# Designing a minibinder against the methyltransferase RlmCD

The target was 23S rRNA (uracil-C(5))-methyltransferase RlmCD from the Terrabacteria group, possibly just one domain of it.

Target sequence: MARQGLRPDVVVLDPPRRGCAREALDAVIAMKAPRLVYVSCEPGTLARDLRYLAIRGYQVREVQPVDMFPWTHHVESIVLMTNSGLKGK

Starting binder sequence: MSFPPLFASMLSPGDVRVVLRALRDPEEFLRFIRAFRKSPGEYVFSDEDGREIVVKKVPPDTHIWLIADRKS

Structure prediction before any mutation:
Amino acid sequence: MARQGLRPDVVVLDPPRRGCAREALDAVIAMKAPRLVYVSCEPGTLARDLRYLAIRGYQVREVQPVDMFPWTHHVESIVLMTNSGLKGK
Amino acid sequence: MSFPPLFASMLSPGDVRVVLRALRDPEEFLRFIRAFRKSPGEYVFSDEDGREIVVKKVPPDTHIWLIADRKS
């Protein structure tokens, strides 16, 4: 019997400034990965998308600011989230 | 200042066998993810223990990647 699809250990979301579409977030949640990493350059859509994921059981564990290009004044955030209900993956 | 220990705090021995452990550096992690942005499909690499790690885009959204232990 073919095991359908990889069951991910980590899913990374790296959306544009407008953030993730709702359908994309729903697809990520359906993968049931125990860990998500959200990379964002836009705080407003980051907060929106994290709230949606939090309602679905993904708790923020760590927020890591990264200054990839110091002279551009762009700071990116790497956010680790986990869903402890999925430890049995 | 020194780089934050994000990946160390995400990982314990044996919990995560993914590219995040191999990259240890948030700047290197971002460079890696962003290099994938225009790249097609799928990357497979092995750690020294012989575990194969898949990094793969999730259609239809090219901004979403999965990282998984590849089981044969």

All structures and outcomes here were computed predictions, and none was tested by experiment.

## Asparagine in place of His63

The predicted verdict on asparagine in place of the binder's His63 was reduced binding. From its loop, the histidine had made a main-chain hydrogen bond with the target's Asp14 and lain against that residue, Pro15 and Pro16. Perhaps the smaller amide could not replace a flat ring on those prolines, but the mutant could not be placed reliably, so the parent sequence, the best design to that point, was kept.

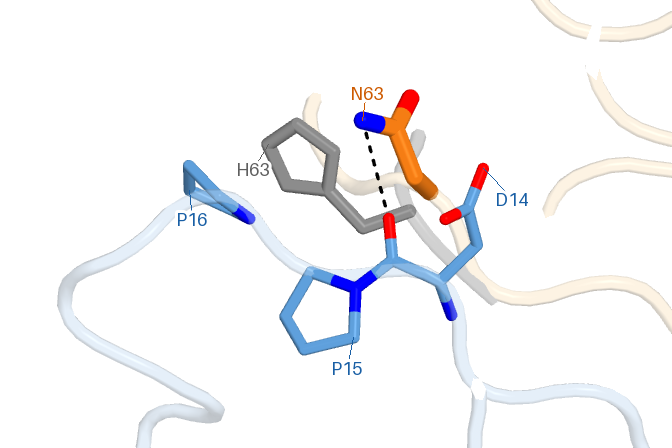
Asparagine (orange) in place of His63 (gray), with the target's Asp14, Pro15 and Pro16 (blue). Here and below, any dashes link polar atoms that lie close in one sampled model; a bond that most other predictions lack is treated as absent in the text.

## Glutamate in place of Asp15

The mutant with glutamate in place of Asp15 behaved in the model as an equivalent of the parent sequence, and was set aside. Either acid, on the binder's second helix, only grazed the target's Arg35. Meanwhile the target's Val10 traded contact with the binder's Ile67 for contact with Val19.

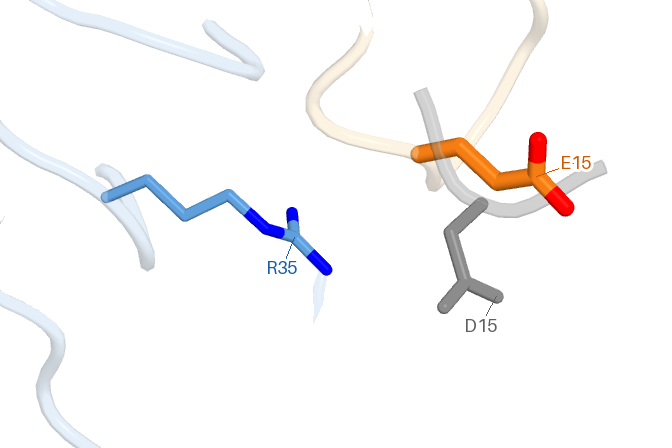
Glutamate in place of Asp15, beside the target's Arg35.

## Phenylalanine in place of Asp61

Phenylalanine in place of Asp61 seemed to help predicted binding. The aspartate had sat in a loop without any lasting contact, whereas the ring lay against Glu23, Ala24 and Ala27 on a target helix. Alanines leave a shallow nonpolar surface that an aromatic ring can cover, which probably explained the gain, although the binder's Leu66 eased off the target's Pro8. This mutant became the parent sequence.

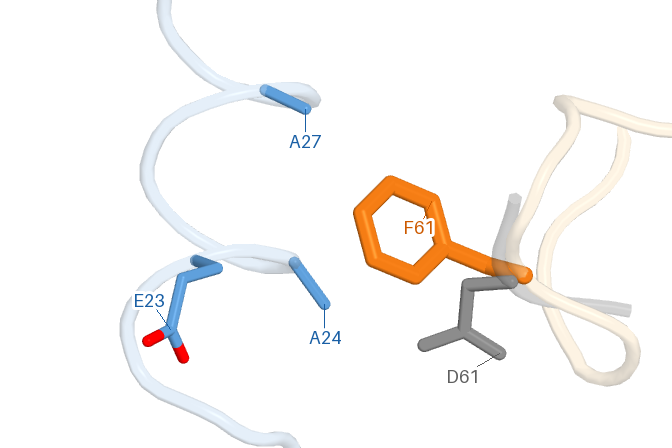
Phenylalanine in place of Asp61, with the target's Glu23, Ala24 and Ala27.

## Lysine in place of Pro13 and Arg34, glutamine in place of Leu66

Taken together, these mutations neither raised nor lowered the computed affinity, and none was kept. On the binder's third helix, Arg34 had formed salt bridges with the target's Asp14 and Glu76, and lysine held only the latter. Gln66, on the third strand, settled against the target's Pro8 and Met31, which leucine had merely brushed, while Lys13 found no partner. Small gains and losses may have cancelled.

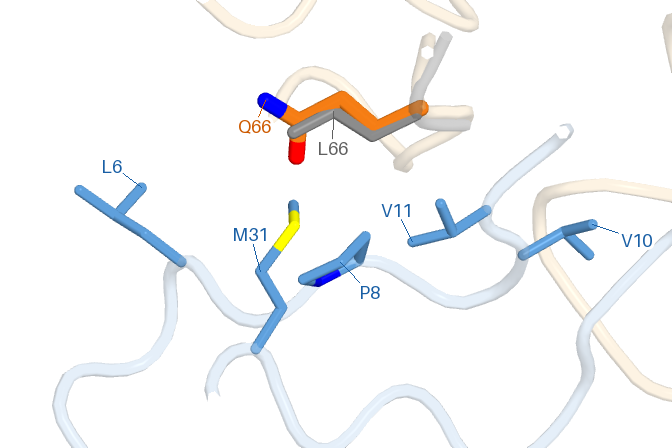
Glutamine in place of Leu66, with the target's Leu6, Pro8, Val10, Val11 and Met31.

## Tyrosine in place of Arg34, methionine in place of Phe61, aspartate in place of Ser72

With these mutations applied, binding was predicted to weaken, so the parent sequence stood. Tyr34 leaned on the target's Phe69 but gave up the salt bridges to Asp14 and Glu76. Met61 still covered the target's Ala24 and Ala27 but left Glu23, and the terminal Asp72 hardly reached the target. Losing a positive charge beside those acids was a plausible cause, though the mutations could not be separated.

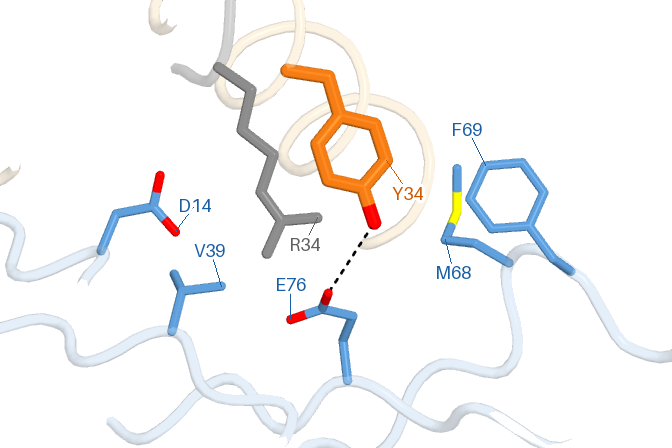
Tyrosine in place of Arg34, with the target's Asp14, Val39, Met68, Phe69 and Glu76.

## Asparagine in place of Asp15, tryptophan in place of Glu27

This pair left modelled binding unchanged and was not carried forward. Asn15 gained a hydrogen bond to the target's Asp9. On the third helix, Trp27 rested on the target's Met68 just as glutamate had, so the extra bulk apparently found nothing more to bury.

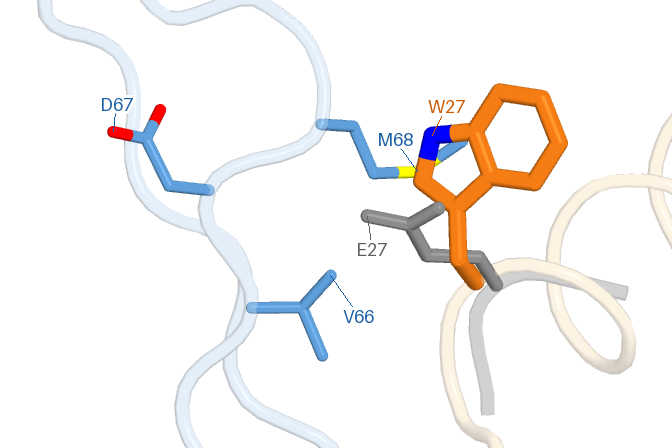
Tryptophan in place of Glu27, with the target's Val66, Asp67 and Met68.

## Arginine in place of Glu27, isoleucine in place of Trp65

The computed verdict on this pair was improved binding, and the mutant became the parent sequence. Arg27 stayed on the target's Met68 and added a hydrogen bond to the backbone of Asp67, which neither glutamate nor tryptophan had made. Ile65, on the third strand, lost the indole's packing against the target's Val12 and Asp14 but preserved the main-chain bond to Val12. The binder's Leu66 also returned to the target's Pro8. Arginine's long reach and hydrogen-bond donors offered one explanation, but neither mutation was tested alone.

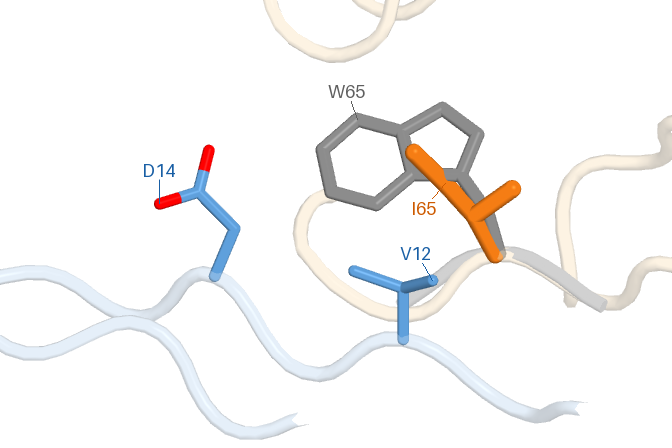
Isoleucine in place of Trp65, with the target's Val12 and Asp14.

## Leucine in place of Met10

The mutant with leucine in place of Met10 behaved like the parent sequence in the prediction, and was dropped. Methionine, on the first helix, had rested on the target's Val10. Leucine gave that up while its backbone hydrogen-bonded to the target's Arg35, apparently an even exchange.

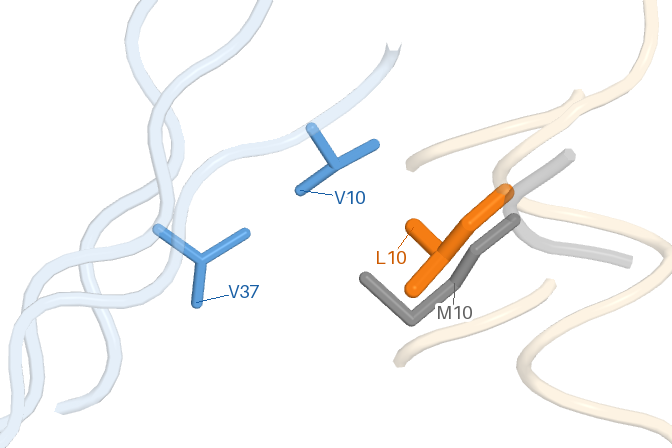
Leucine in place of Met10, with the target's Val10 and Val37.

## Alanine in place of Ser9

Alanine in place of Ser9 seemed not to matter for predicted binding and was not retained. Neither residue engaged the target from this spot on the first helix. A new hydrogen bond from the backbone of the binder's Ser12 to the target's Arg35 brought no evident benefit.

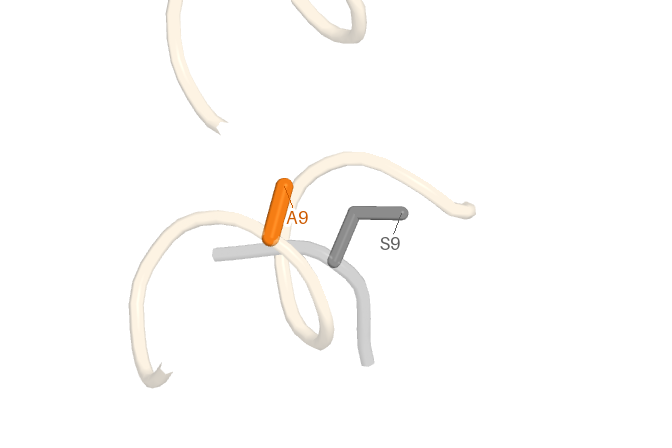
Alanine in place of Ser9, with no target residue near enough to show.

## Glutamate in place of Pro13, valine in place of Pro59

Relative to the parent sequence, which stayed in place, this mutant's expected affinity was about level. Neither loop proline had held on to the target. Val59 did not either, and Glu13 only skimmed the target's C-terminal Lys89, probably too loosely for the opposite charges to count.

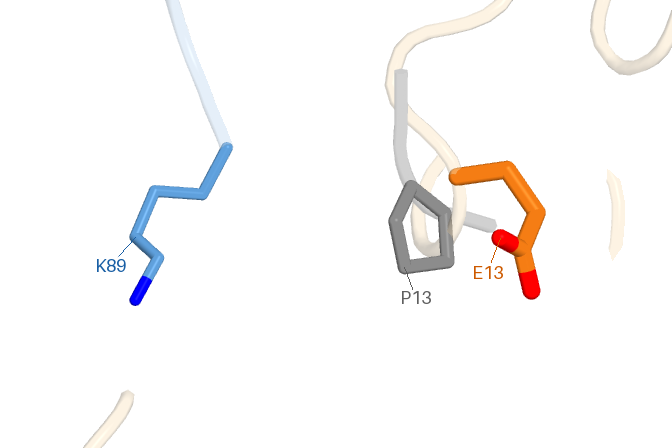
Glutamate in place of Pro13, near the target's Lys89.

## Tryptophan in place of Val19, asparagine in place of Arg37, isoleucine in place of Val54

With these mutations in place, modelled binding fell, and they were discarded. Trp19 reached from the second helix to the target's Val10, Arg35, Val37 and Leu80, where valine had made no regular contact. However, Arg37 on the third helix had gripped the target's Asp14 through packing, a salt bridge and a bond to its backbone, and asparagine offered only a hydrogen bond. Ile54, on the second strand, also loosened from the target's Leu6. Those losses may have outweighed anything the tryptophan added.

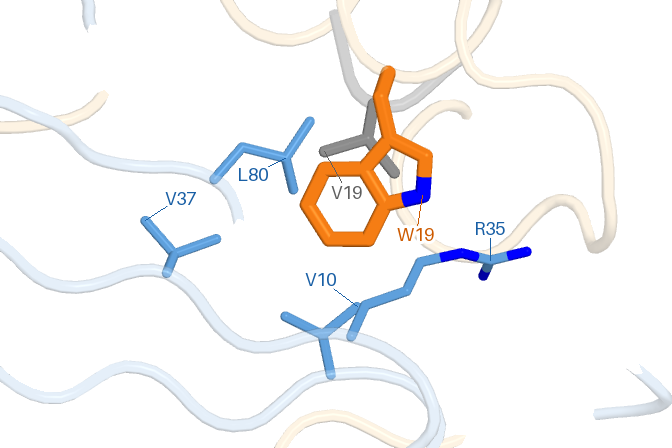
Tryptophan in place of Val19, with the target's Val10, Arg35, Val37 and Leu80.

## Phenylalanine in place of Leu11, aspartate in place of Phe29

These mutations hurt predicted binding severely and were rejected. Leu11, on the first helix, had touched the target's Asp9, while Phe29, on the third, had nestled among Val12, Val37 and Ile78 of the target's sheet. The mutant had no dependable docking arrangement to inspect. Stripping water from a carboxylate on such a greasy surface is costly, so I suspected Asp29, although Phe11 could have contributed.

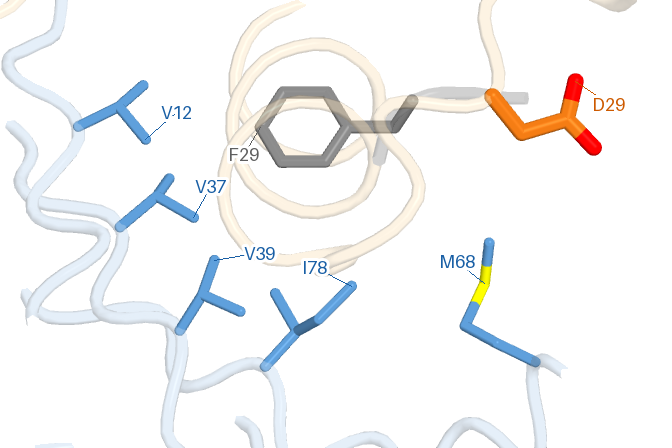
Aspartate in place of Phe29, overlaid on the parent sequence's pose, with the target's Val12, Val37, Val39, Met68 and Ile78.

## Tyrosine in place of Arg31, alanine in place of Phe61

The verdict here was weaker predicted binding, and the parent sequence was kept. Tyr31 on the third helix, like the arginine, scarcely met the target's Met68. Ala61 lost the ring's hold on the target's Glu23, Ala24 and Ala27. That was the likelier cause, given what phenylalanine alone had gained there.

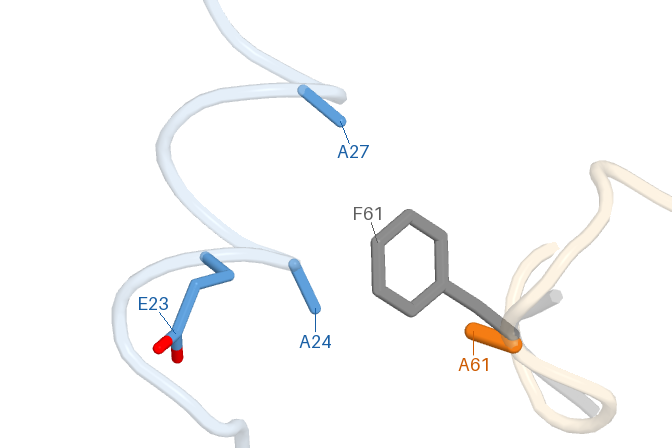
Alanine in place of Phe61, with the target's Glu23, Ala24 and Ala27.

## Glycine in place of Pro13, serine in place of Asp15, arginine in place of Leu30

This mutant behaved as an improved binder in the model and became the parent sequence. Leu30, on the third helix, had lain on the target's Val39, Val66, Met68 and Ile78. Arginine exchanged that packing for a salt bridge with the target's Glu76, taking it over from the binder's Arg34. Gly13 stayed clear of the target, and Ser15 brushed its Asp9 and Val10. The binder's Val19 and Leu23 also settled on the target's Val10 and Glu62, respectively. Giving the acidic patch another arginine was an attractive explanation, though no mutant isolated it.

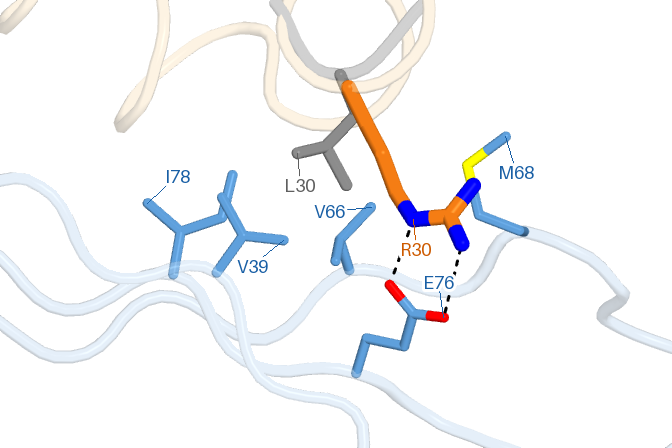
Arginine in place of Leu30, with the target's Val39, Val66, Met68, Glu76 and Ile78.

## Serine in place of Arg37, histidine in place of Val58

This pair seemed to hurt computed binding and was left behind. His58 sat in its loop against the target's Met31, as valine had, but the short, neutral Ser37 hardly reached the target's Asp14. The binder's Val54 and Leu66 also came off the target's Leu6. As with asparagine at position 37, a lost salt bridge accompanied the decline, suggesting that the charge mattered.

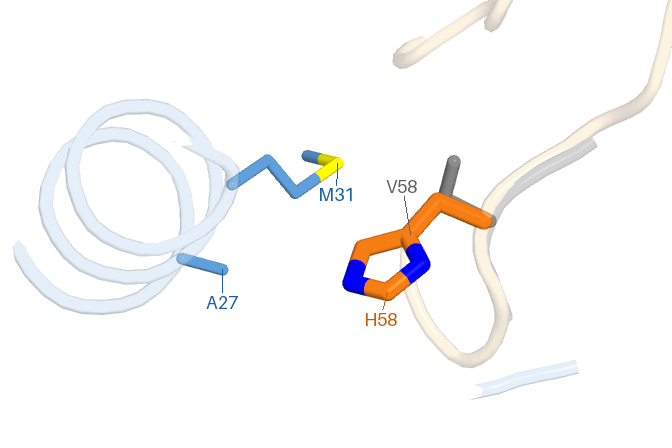
Histidine in place of Val58, with the target's Ala27 and Met31.

## Lysine in place of Gly14, glutamate in place of Ala35, glutamine in place of Leu66

Expected affinity was lower with this combination, so the parent sequence remained. Binder positions 14 and 35 made no stable contact before or after. Gln66 kept the target's Pro8 but lost Leu6, as did the binder's Val54. Uncovering that leucine may have been costly, although Gln66 had been tolerated earlier, when Leu66 was only loosely engaged, and replacing a loop glycine could have acted indirectly.

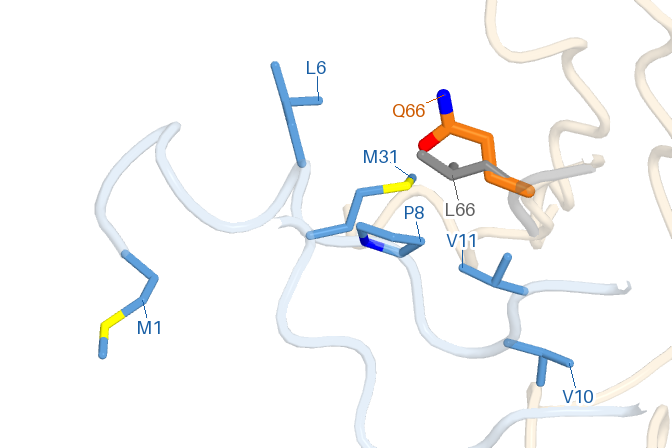
Glutamine in place of Leu66, with the target's Met1, Leu6, Pro8, Val10, Val11 and Met31.

## Leucine in place of Met10, lysine in place of Gly14, arginine in place of Ala68

With these mutations applied, binding was again predicted to fall, and none was adopted. Leu10 and Lys14 made no lasting contact. On the third strand, Ala68 had fitted against the target's Leu6, whereas arginine turned to Pro8 and the backbone of Gly5. The binder's Val54 and Leu66 lost that leucine too. The long side chain may have disrupted a snug nonpolar cluster, though Lys14 remained a suspect.

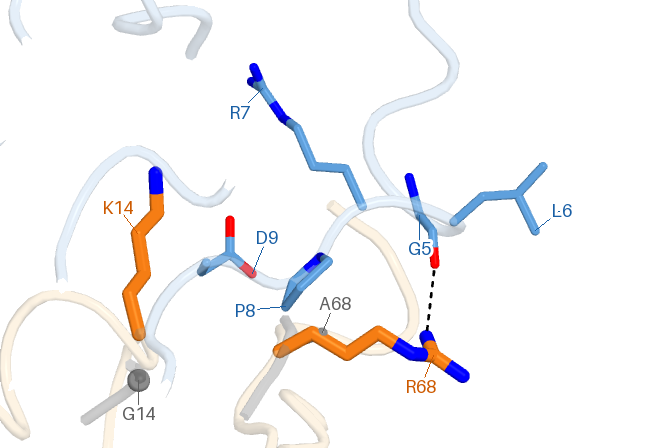
Arginine in place of Ala68 and lysine in place of Gly14, with the target's Gly5, Leu6, Arg7, Pro8 and Asp9.

## Leucine in place of Tyr43, glutamine in place of Leu66, arginine in place of Ala68

This set sharply reduced modelled binding and was not kept. The binder shifted on the target: Gln66 moved to the target's Arg7, Arg68 only grazed Lys89, and both abandoned Leu6. Farther away, the binder's Phe29 left the target's Ile78, and Phe61 left Glu23. Making both strand residues polar probably loosened this end of the interface. Position 43, on the first strand, had no steady contact, so any effect there was presumably through the binder's fold.

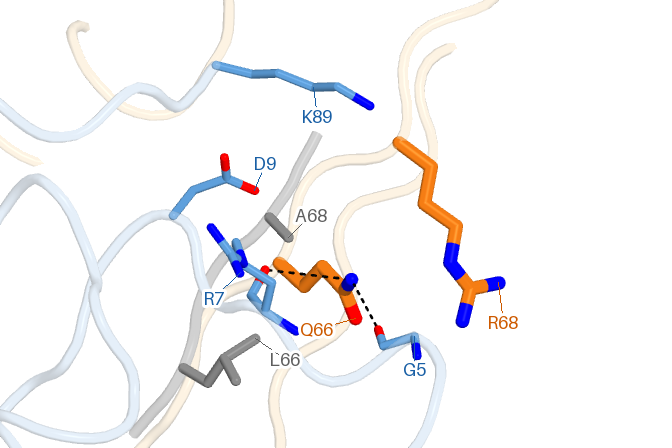
Glutamine in place of Leu66 and arginine in place of Ala68, with the parent sequence overlaid on the mutant's pose, beside the target's Gly5, Arg7, Asp9 and Lys89.

## Glycine in place of Ala22

The predicted verdict on glycine in place of Ala22 was reduced binding, and the parent sequence was retained. Alanine had only lightly touched the target's Gln64 and Ile78, and glycine still brushed Ile78. So small a change in contact explained little, but glycine may have destabilized the second helix.

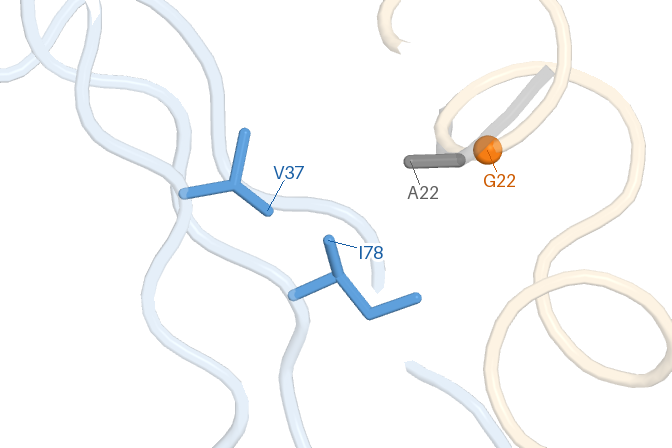
Glycine in place of Ala22, with the target's Val37 and Ile78.

## The final design and what the target wanted

The best design carried Gly13, Ser15, Arg27, Arg30, Phe61 and Ile65. It was predicted to bind far better than the starting sequence, with a confidently modelled interface.

Final binder sequence: MSFPPLFASMLSGGSVRVVLRALRDPREFRRFIRAFRKSPGEYVFSDEDGREIVVKKVPPFTHIILIADRKS

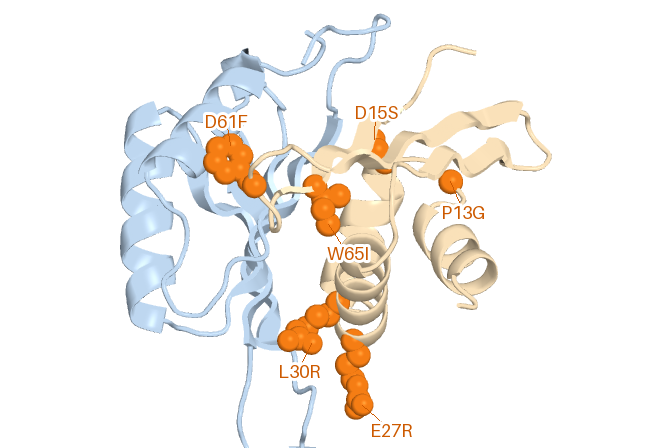
The final complex, with the target pale blue, the binder pale orange and side chains that differ from the start as orange spheres.

The predictions favored a binder that paired its third strand with the target's backbone, running from His63 at the target's Asp14, through Ile65 and Ile67, to Asp69 at the target's Asp9. They preferred histidine to asparagine at position 63 and an aromatic ring at 61, over the target's helical alanines. They also favored small or aliphatic nonpolar residues at 54, 66 and 68, around the target's Leu6.

On the third helix, the favored arrangement was hydrophobic Phe29 and Ile33 against the target's sheet, with arginines alongside: Arg30 for the target's Glu76, Arg34 and Arg37 for its Asp14, and Arg27 over its Met68. Much of this evidence came from combined mutations, so individual contributions remained inferences.

Changes at binder positions 9, 10, 13, 15 and 59 seemed to matter little. The predictions argued against an acid at 29, neutral residues at 34 or 37, long polar side chains crowding the target's Leu6, and glycine at helical position 22.